The target is a bacterial polymerase nucleotidyl transferase domain-containing protein.

Target sequence: MNIEELKPQIIERLKFLQPDKIILFGSYAYGTPTKESDIDLFLIKNSNIENIRELKVQAKLKLRDLISKYKIGFDILISSEDFVNSREDYFYKIDILQNGKVIYE

Starting antibody Fv, numbered sequentially along each chain: VH: QITLKESGPTLVKPTQTLTLTCTFSGFSLSKPDIRVSWIRQPPGKALEWLASIDYKDNKYNNPSLKSRLTVTKDTSKNQVVLTMTNMDPVDTATYYCARLLQDYRGYLKFDIWGQGTLVTVSS VL: DIQMTQSPSSLSTSVGDRVTITCRASQDIDDDLAWYQQKPGKAPKLLIYAADKLESGVASRFSGSGSGTDFTFTISSLQPEDVATYFCQQFFSSPWTFGQGTKLEIK

Here is the predicted structure of the unmutated complex.
Amino acid sequence: MNIEELKPQIIERLKFLQPDKIILFGSYAYGTPTKESDIDLFLIKNSNIENIRELKVQAKLKLRDLISKYKIGFDILISSEDFVNSREDYFYKIDILQNGKVIYE
Amino acid sequence: QITLKESGPTLVKPTQTLTLTCTFSGFSLSKPDIRVSWIRQPPGKALEWLASIDYKDNKYNNPSLKSRLTVTKDTSKNQVVLTMTNMDPVDTATYYCARLLQDYRGYLKFDIWGQGTLVTVSS
Amino acid sequence: DIQMTQSPSSLSTSVGDRVTITCRASQDIDDDLAWYQQKPGKAPKLLIYAADKLESGVASRFSGSGSGTDFTFTISSLQPEDVATYFCQQFFSSPWTFGQGTKLEIK
């Protein structure tokens, strides 16, 4: 499976959420992915994020055909840019902001 | 130590406007992961979320009550104010303010509650 | 609006017994469910969030499980101080809604 071929397909399906940014992180961004690795996506969304958990479910539903076709999983996080920039932990400062790869903005 | 305390009238007449103040300490409403919320509990009934306000003055209202509710904040005083118009006897409840916290994976929780204040709406 | 239905509405049991309370959501809420304890005249206290995550400082005899529409809250060994009303609450979709509660008493 080629992540570069998947990126445009992921972006097309997630545009309905009107994200401000999509960041690829984890093994597909800066690690060594295996057949068992999930594709890790962080969506920056600055408006209409009252129901983050519902948005995650909607995103996974839109990706369902890719999950079935390529036998892959998606791990999706959604938060505002202000939330991300306010975090002091390693995950947000390093894994997301420093090493994450912006695939849509 | 994190605390929230509700203050305001305990008795209002039908059609009057209720104004309640939540005064909190041990945290500030200046970070994106925190909201302050109002929740009520009629005697013997389930809790009902009313409204929340975040650090940017974004307001989140229960749609069933949206036309009657105003929530505002004064960050310098660590206060959030609920105003509820056209009170009716069915609005008799204990009113709580609570902190709404978002964790790093996006889970929400009402982790700290005030002690509550009983508001009776009666002629 | 997502409705939260609890069962049973009341329960009387003995110190040391295992207590099980259920909560059913009117739609799939994933794992976005919290459990609270409320003693008479007191504010609710958060025990469990995200269906199965124990809040810091909460006794380990409390636990939660489930996902989708059906959720379970368990007290492994009932203590006298556990007399309270317990209720669930969903954070999946606004407005965030609460169950009516389960009143727990000791025989």
């Amino acid at each position: 499976m080629n992540i570069e071929e998947l990126k445009p397909q992921i972006i097309e399906r997630l545009k309905f959420l009107q994200p401000d940014k999509i960041i690829l992180f984890g093994s597909y961004a800066y690690g060594t992915p295996t057949k068992e690795s999930d594709i890790d996506l962080f969506l920056i969304k600055n408006s209409n994020i009252e129901n983050i958990r519902e948005l995650k479910v909607q995103a996974k539903l839109k990706l369902r055909d890719l999950i079935s076709k390529y036998k892959i999983g998606f791990d999706i996080l959604i938060s505002s840019e202000d939330f991300v920039n306010s975090r002091e932990d390693y995950f947000y400062k390093i894994d997301i902001l420093q090493n994450g790869k912006v695939i849509y903005e | 130590q994190i605390t929230l305390k509700e203050s305001g009238p305990t008795l209002v007449k039908p059609t009057q406007t209720l104004t309640l103040t939540c005064t909190f300490s041990g945290f500030s409403l200046s970070k994106p992961d925190i909201r302050v919320s109002w929740i009520r509990q009629p005697p013997g009934k389930a809790l009902e979320w009313l409204a929340s306000i975040d650090y940017k003055d974004n307001k989140y209202n229960n749609p069933s009550l949206k036309s009657r509710l105003t929530v505002t904040k004064d960050t310098s005083k660590n206060q959030v104010v609920l105003t509820m118009t056209n009170m009716d006897p069915v609005d008799t409840a204990t009113y709580y303010c609570a902190r709404l916290l978002q964790d790093y994976r996006g889970y929400l929780k009402f982790d700290i509650w005030g002690q509550g204040t009983l508001v009776t709406v009666s002629s | 609006d997502i409705q939260m239905t609890q069962s049973p509405s009341s329960l009387s049991t003995s110190v040391g017994d295992r207590v099980t309370i259920t909560c059913r959501a009117s739609q799939d809420i994933d794992d976005d469910l919290a459990w609270y304890q409320q003693k008479p005249g007191k504010a609710p206290k958060l025990l469990i969030y995200a269906a199965d995550k124990l809040e810091s400082g909460v006794a380990s005899r409390f636990s939660g499980s489930g996902s989708g529409t059906d959720f379970t809250f368990t007290i492994s060994s009932l203590q006298p101080e556990d007399v309270a009303t317990y209720f669930c609450q969903q954070f999946f979709s606004s407005p965030w809604t609460f169950g009516q509660g389960t009143k727990l008493e000791i025989k």

All structures and effects described here come from computational prediction, not from measurement.

Trial 1 makes the replacement VL F92Y in CDR-L3, which is expected to reduce affinity. Both rings lie against target Arg53, Glu54 and Val57, but the added hydroxyl finds no hydrogen-bond partner, and VH Tyr107 loses its hydrogen bond to target Arg53. That indirect loss may account for the cost. The starting sequence remains the working design.

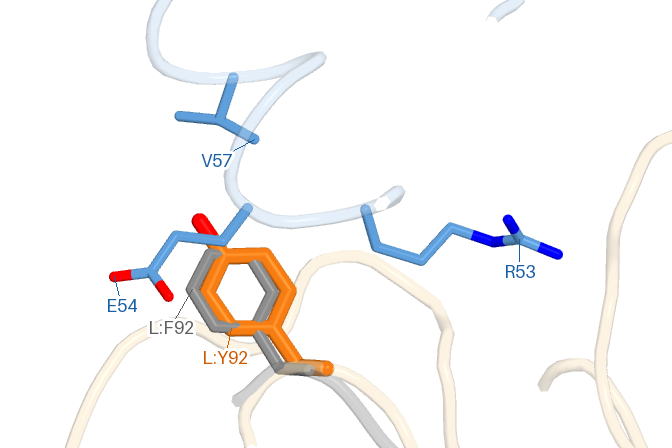
VL F92Y beside target Arg53, Glu54 and Val57, with the old side chain in gray, the new one in orange and target residues in blue. Here and below, any dashes link polar atoms that lie close in one sampled model; the text counts only contacts that most of the models share.

Trial 2, VL D31E in CDR-L1, leaves predicted affinity about the same and is not kept. The aspartate forms a salt bridge with target Arg53, whereas the longer glutamate only grazes it. This bridge seems dispensable, perhaps because VL Asp30 and Asp32 also pair with that arginine.

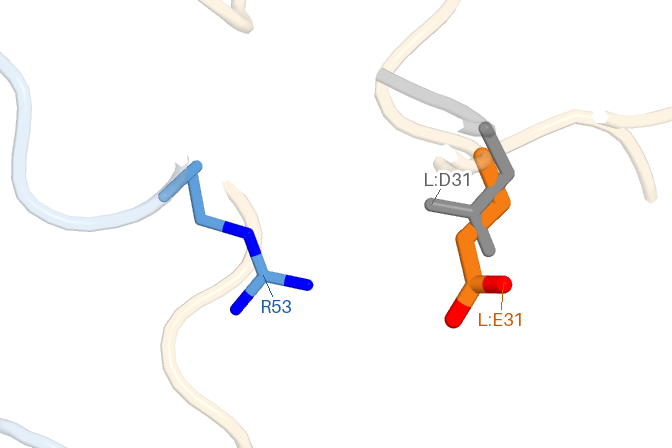
VL D31E with target Arg53.

Trial 3 combines VH Q102Y + VL F91L, in CDR-H3 and CDR-L3, and is computed to be strongly unfavorable. In the working design, VH Gln102 hydrogen-bonds to target Ser79 and rests on target Phe83, while VL Phe91 has no consistent contact. The variant cannot be placed reliably on the target. A bulky tyrosine may crowd the site, or the leucine may support the loops less well, but the two effects cannot be separated. Both replacements are dropped.

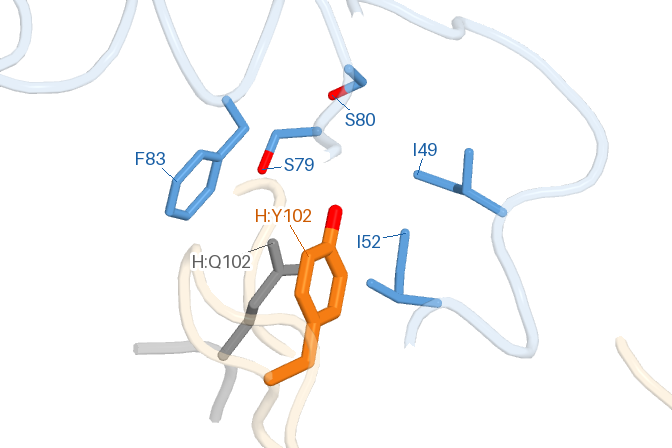
VH Q102Y among target Ile49, Ile52, Ser79, Ser80 and Phe83.

In trial 4, VL D32L in CDR-L1 is expected to reduce affinity greatly. The aspartate lies against target Arg53 and forms a salt bridge with it; with leucine, the binding arrangement becomes uncertain. Leucine is similar in size but cannot balance a positive charge, so this pairing probably matters much more than the one at VL position 31. The aspartate stays.

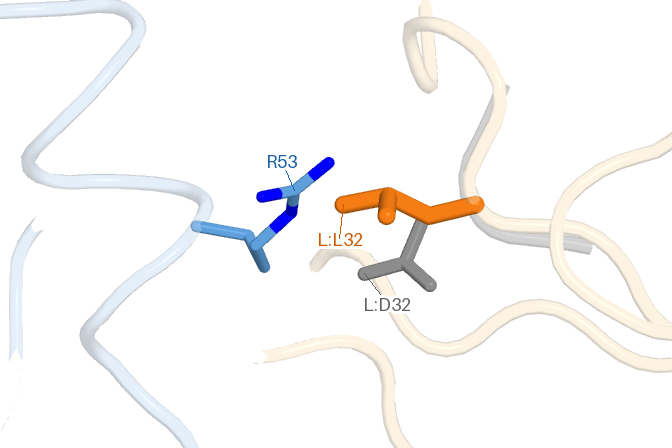
VL D32L with target Arg53.

Trial 5 introduces VH Y55R + Y107L, in CDR-H2 and CDR-H3, a pair computed to be highly unfavorable and discarded. Each tyrosine offers both packing and a hydrogen bond, VH Tyr55 to target Asp82 and VH Tyr107 to target Arg53. An arginine near an aspartate looks attractive on paper, yet no dependable complex emerges, and either replacement could be responsible.

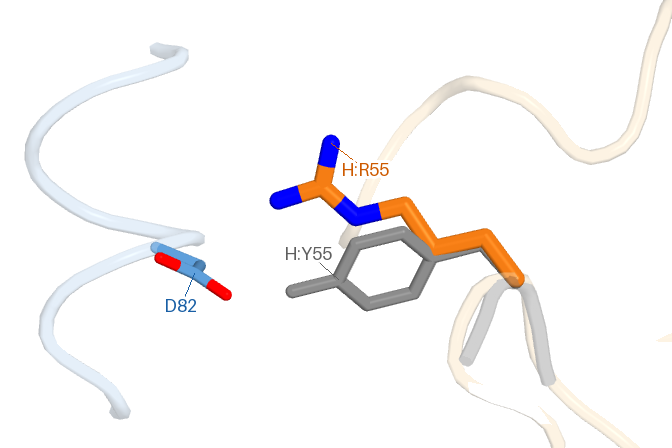
VH Y55R near target Asp82, with the variant laid onto the working design's pose.

For trial 6, VH P32D + VL D32E, a large reduction in affinity is expected, so neither is retained. VH Pro32 in CDR-H1 nestles against target Asp82, Phe83 and Ser86, and VL Asp32 pairs with target Arg53. The new contacts are too uncertain to read. Plausibly, an acid at VH position 32 repels target Asp82, or the longer acid at VL position 32 misplaces its charge.

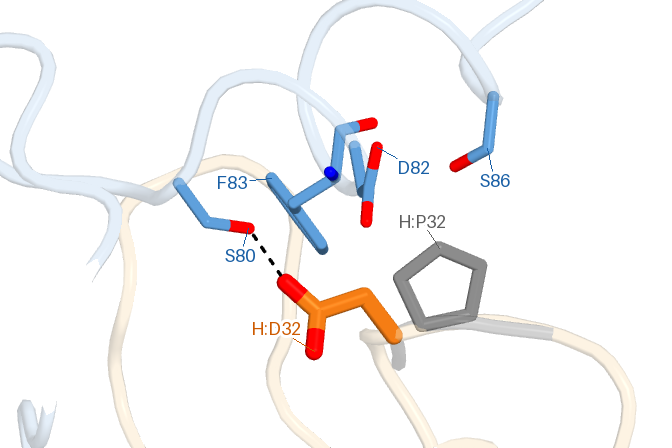
VH P32D with target Ser80, Asp82, Phe83 and Ser86.

Trial 7 tests VH Y55K alone, and it is computed to be strongly unfavorable. Where tyrosine packs against target Asp82 and hydrogen-bonds to it, lysine leaves the antibody without a trustworthy placement. A flexible cation apparently cannot stand in for the ring and its hydroxyl, perhaps because neighboring VH Lys56 already supplies the complementary charge. The working design keeps its tyrosine.

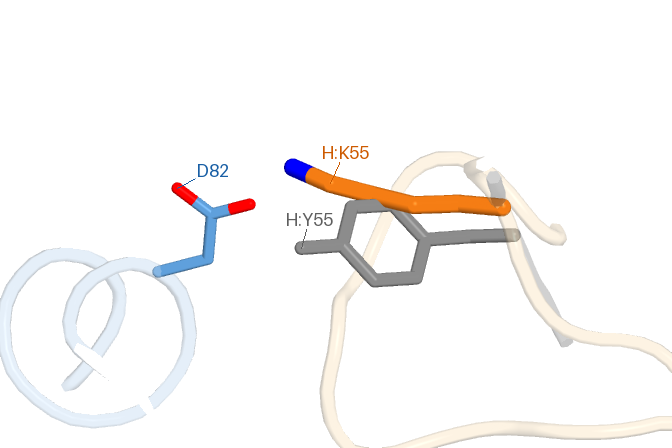
VH Y55K with target Asp82.

Trial 8, VH I34V + G106L, is expected to enhance affinity. VH position 34 in CDR-H1 makes no lasting target contact with either side chain. In CDR-H3, VH Gly106 only brushes target Arg53, but leucine reaches target strand residues Leu77, Ile78 and Ser79, along with helical Phe83. Covering this largely nonpolar patch is the likely benefit, apparently outweighing the loss of the hydrogen bond from VH Gln102 to target Ser79, although the leucine is not tested alone. Both replacements enter the working design.

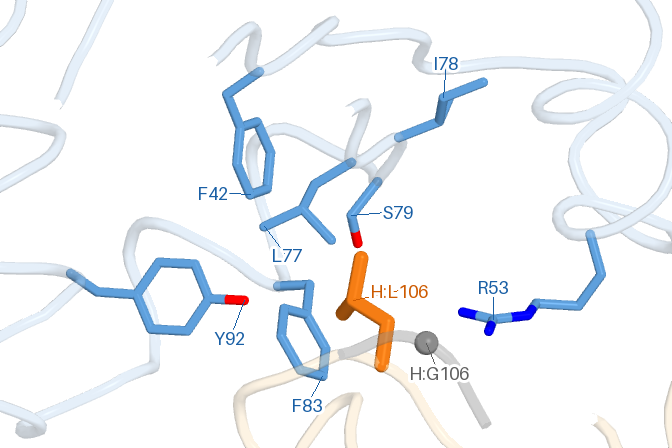
VH G106L among target residues including Arg53, Leu77, Ile78, Ser79 and Phe83.

Trial 9 makes VL S93G in CDR-L3 and is computed to be roughly neutral. The serine touches and hydrogen-bonds to target Glu54, while glycine scarcely reaches target Asn51 and Glu54. VL Ser94 also loses its backbone hydrogen bond to target Asn51. Such bonds may add little when water can satisfy the same groups. The replacement is not adopted.

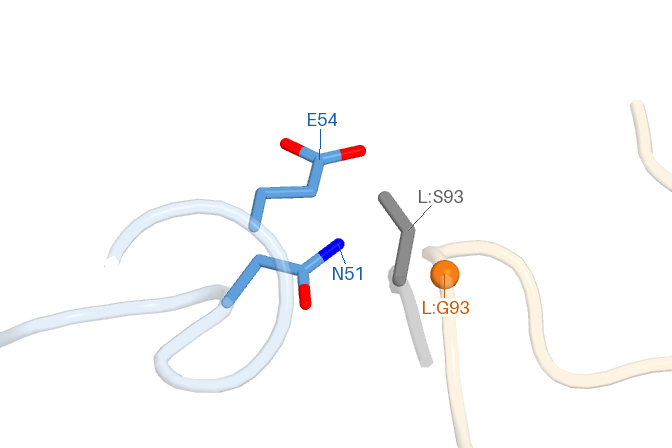
VL S93G with target Asn51 and Glu54.

In trial 10, VH L106G + VL S94T is expected to reduce affinity sharply and is set aside. Glycine gives up the packing against target Leu77, Ile78, Ser79 and Phe83, although VH Gln102 regains its hydrogen bond to target Ser79. In CDR-L3, threonine preserves the hydrogen bonds to target Glu50 and Asn51 but no longer fits closely against that glutamate. The result agrees with an important role for the leucine, though the threonine may share the blame.

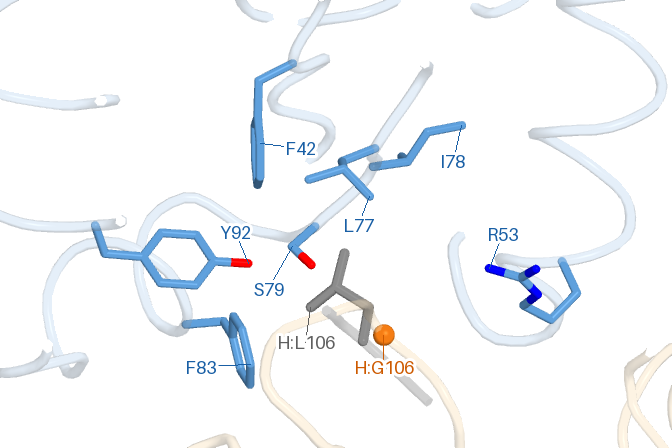
VH L106G among target residues including Arg53, Leu77, Ile78, Ser79 and Phe83.

Trial 11 places VL Q27R in CDR-L1, with little change in expected affinity. The glutamine has no regular partner, and arginine gains a salt bridge to target Glu54. Meanwhile VH Arg105 trades its salt bridge to target Asp75 and its packing against target Leu77 for a backbone hydrogen bond to target Arg53, and VH Leu106 loses its packing with target Ile78. Gains and losses may cancel, and the working design is unchanged.

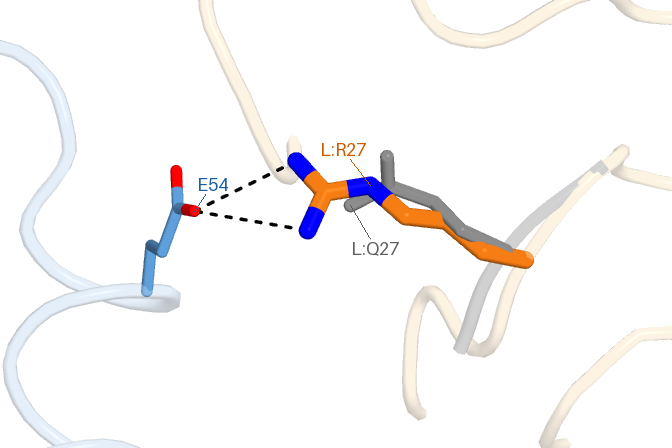
VL Q27R with target Glu54.

Trial 12, VH Y107Q in CDR-H3, is computed to be about neutral and is not carried forward. At this stage the tyrosine simply leans on target Arg53. Glutamine hardly meets that residue, but VH Leu108 now packs against it, which may compensate for the missing ring.

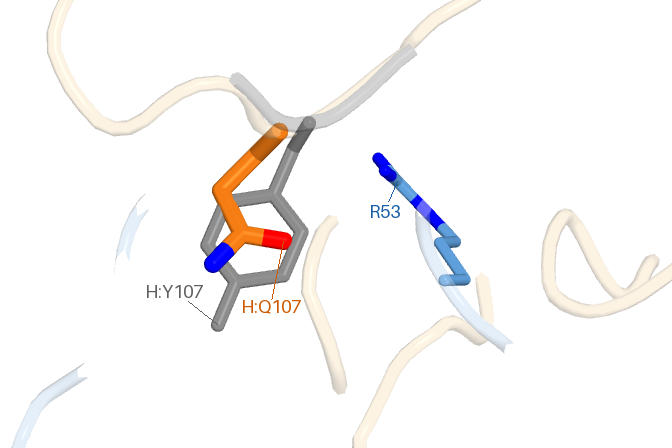
VH Y107Q with target Arg53.

With VH Q102M in trial 13, predicted affinity again holds steady. Methionine keeps the glutamine's contact with target Phe83 and adds target Ile52. A flexible nonpolar side chain thus seems tolerated, but the extra contact brings no evident benefit, and glutamine stays.

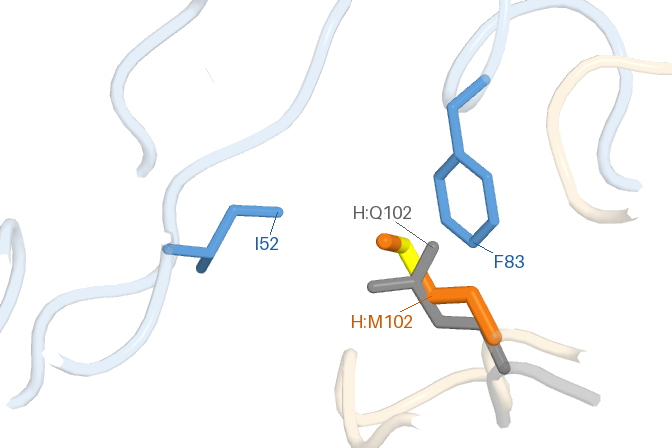
VH Q102M with target Ile52 and Phe83.

Trial 14 makes VH R35Q in CDR-H1, which is computed to be favorable. The arginine has no stable target contact and glutamine only skims target Ile49, so direct contacts do not explain the gain. Elsewhere, VH Tyr55, Tyr60 and Leu108 gain packing against target Asp82, Asn48 and Ile49, respectively. Packing is lost between VH Arg105 and target Leu77, and from VH Tyr107 and VL Asp32 to target Arg53. Removing a long, charged side chain may let the surrounding loops settle differently. The replacement joins the working design.

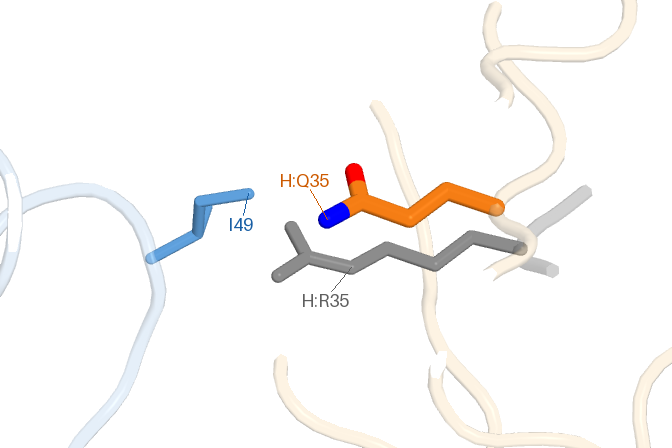
VH R35Q with target Ile49.

Trial 15 pairs VH P32W + VL S94H and is expected to reduce affinity by a wide margin. The proline fits against target Asp82, Phe83 and Ser86, and the serine contacts and hydrogen-bonds to target Glu50. With large rings at both positions, no convincing arrangement is found. Crowding at either site is a reasonable guess, and the pair is rejected.

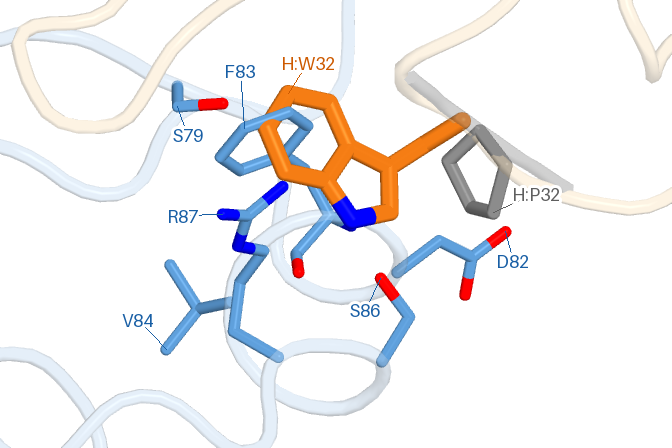
VH P32W near target Asp82, Phe83, Ser86 and Arg87, with the variant laid onto the working design's pose.

Trial 16, VL S94L, is computed to be unfavorable and is not kept. Leucine still lies against target Glu50 and gains a backbone hydrogen bond to target Asn51, but cannot make the serine's hydrogen bond to the glutamate. VH Tyr60 loses its packing with target Asn48, as does VH Leu108 with target Ile49 and Arg53, while the packing lost in trial 14 returns. Both the missing hydroxyl and the added bulk may contribute.

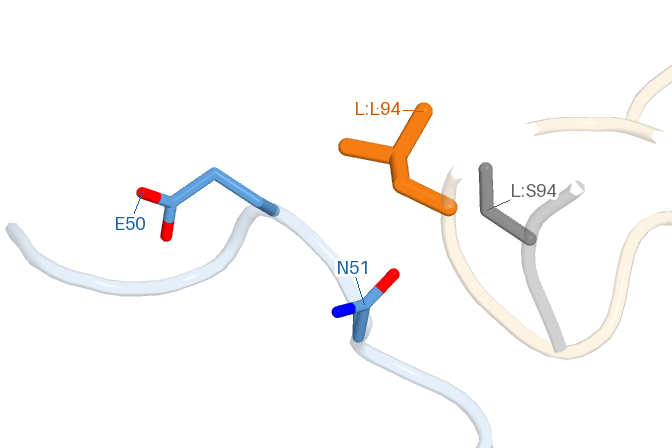
VL S94L with target Glu50 and Asn51.

The best design overall is that of trial 14, which carries VH I34V + R35Q + G106L and is expected to enhance affinity greatly over the start. Its interface is predicted with confidence.

Final design: VH: QITLKESGPTLVKPTQTLTLTCTFSGFSLSKPDVQVSWIRQPPGKALEWLASIDYKDNKYNNPSLKSRLTVTKDTSKNQVVLTMTNMDPVDTATYYCARLLQDYRLYLKFDIWGQGTLVTVSS VL: DIQMTQSPSSLSTSVGDRVTITCRASQDIDDDLAWYQQKPGKAPKLLIYAADKLESGVASRFSGSGSGTDFTFTISSLQPEDVATYFCQQFFSSPWTFGQGTKLEIK

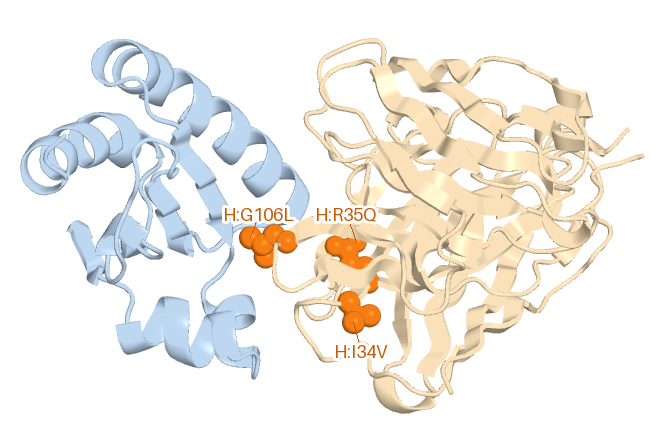
The whole final complex, with the target in pale blue, the binder in pale orange and side chains that differ from the start as orange spheres.

The predictions favor a binder that covers the target's nonpolar patch and meets the nearby charges with well-fitted partners. Leucine at VH position 106, introduced together with VH Val34, covers target Leu77, Ile78, Ser79 and Phe83. Glutamine is preferred to arginine at VH position 35, where it accompanies packing of VH Tyr60 and Leu108 around target Ile49. Near target Asp82 and Phe83, the favored set is compact VH Pro32, aromatic and hydrogen-bonding VH Tyr55, and positive VH Lys56. Target Arg53 calls for the negative charge of VL Asp32, target Glu50 for the small hydroxyl side chain of VL Ser94, and target Val57 for the plain ring of VL Phe92.

The predictions argue against lysine at VH position 55, leucine at VL position 32 or 94, and tyrosine at VL position 92. Acidic or bulky residues at VH position 32 and tyrosine at VH position 102 are also suspect, though they appear only in paired replacements. VL positions 27, 31 and 93 and VH positions 102 and 107 tolerate the single replacements tried, but an added salt bridge or nonpolar contact does not by itself raise predicted affinity.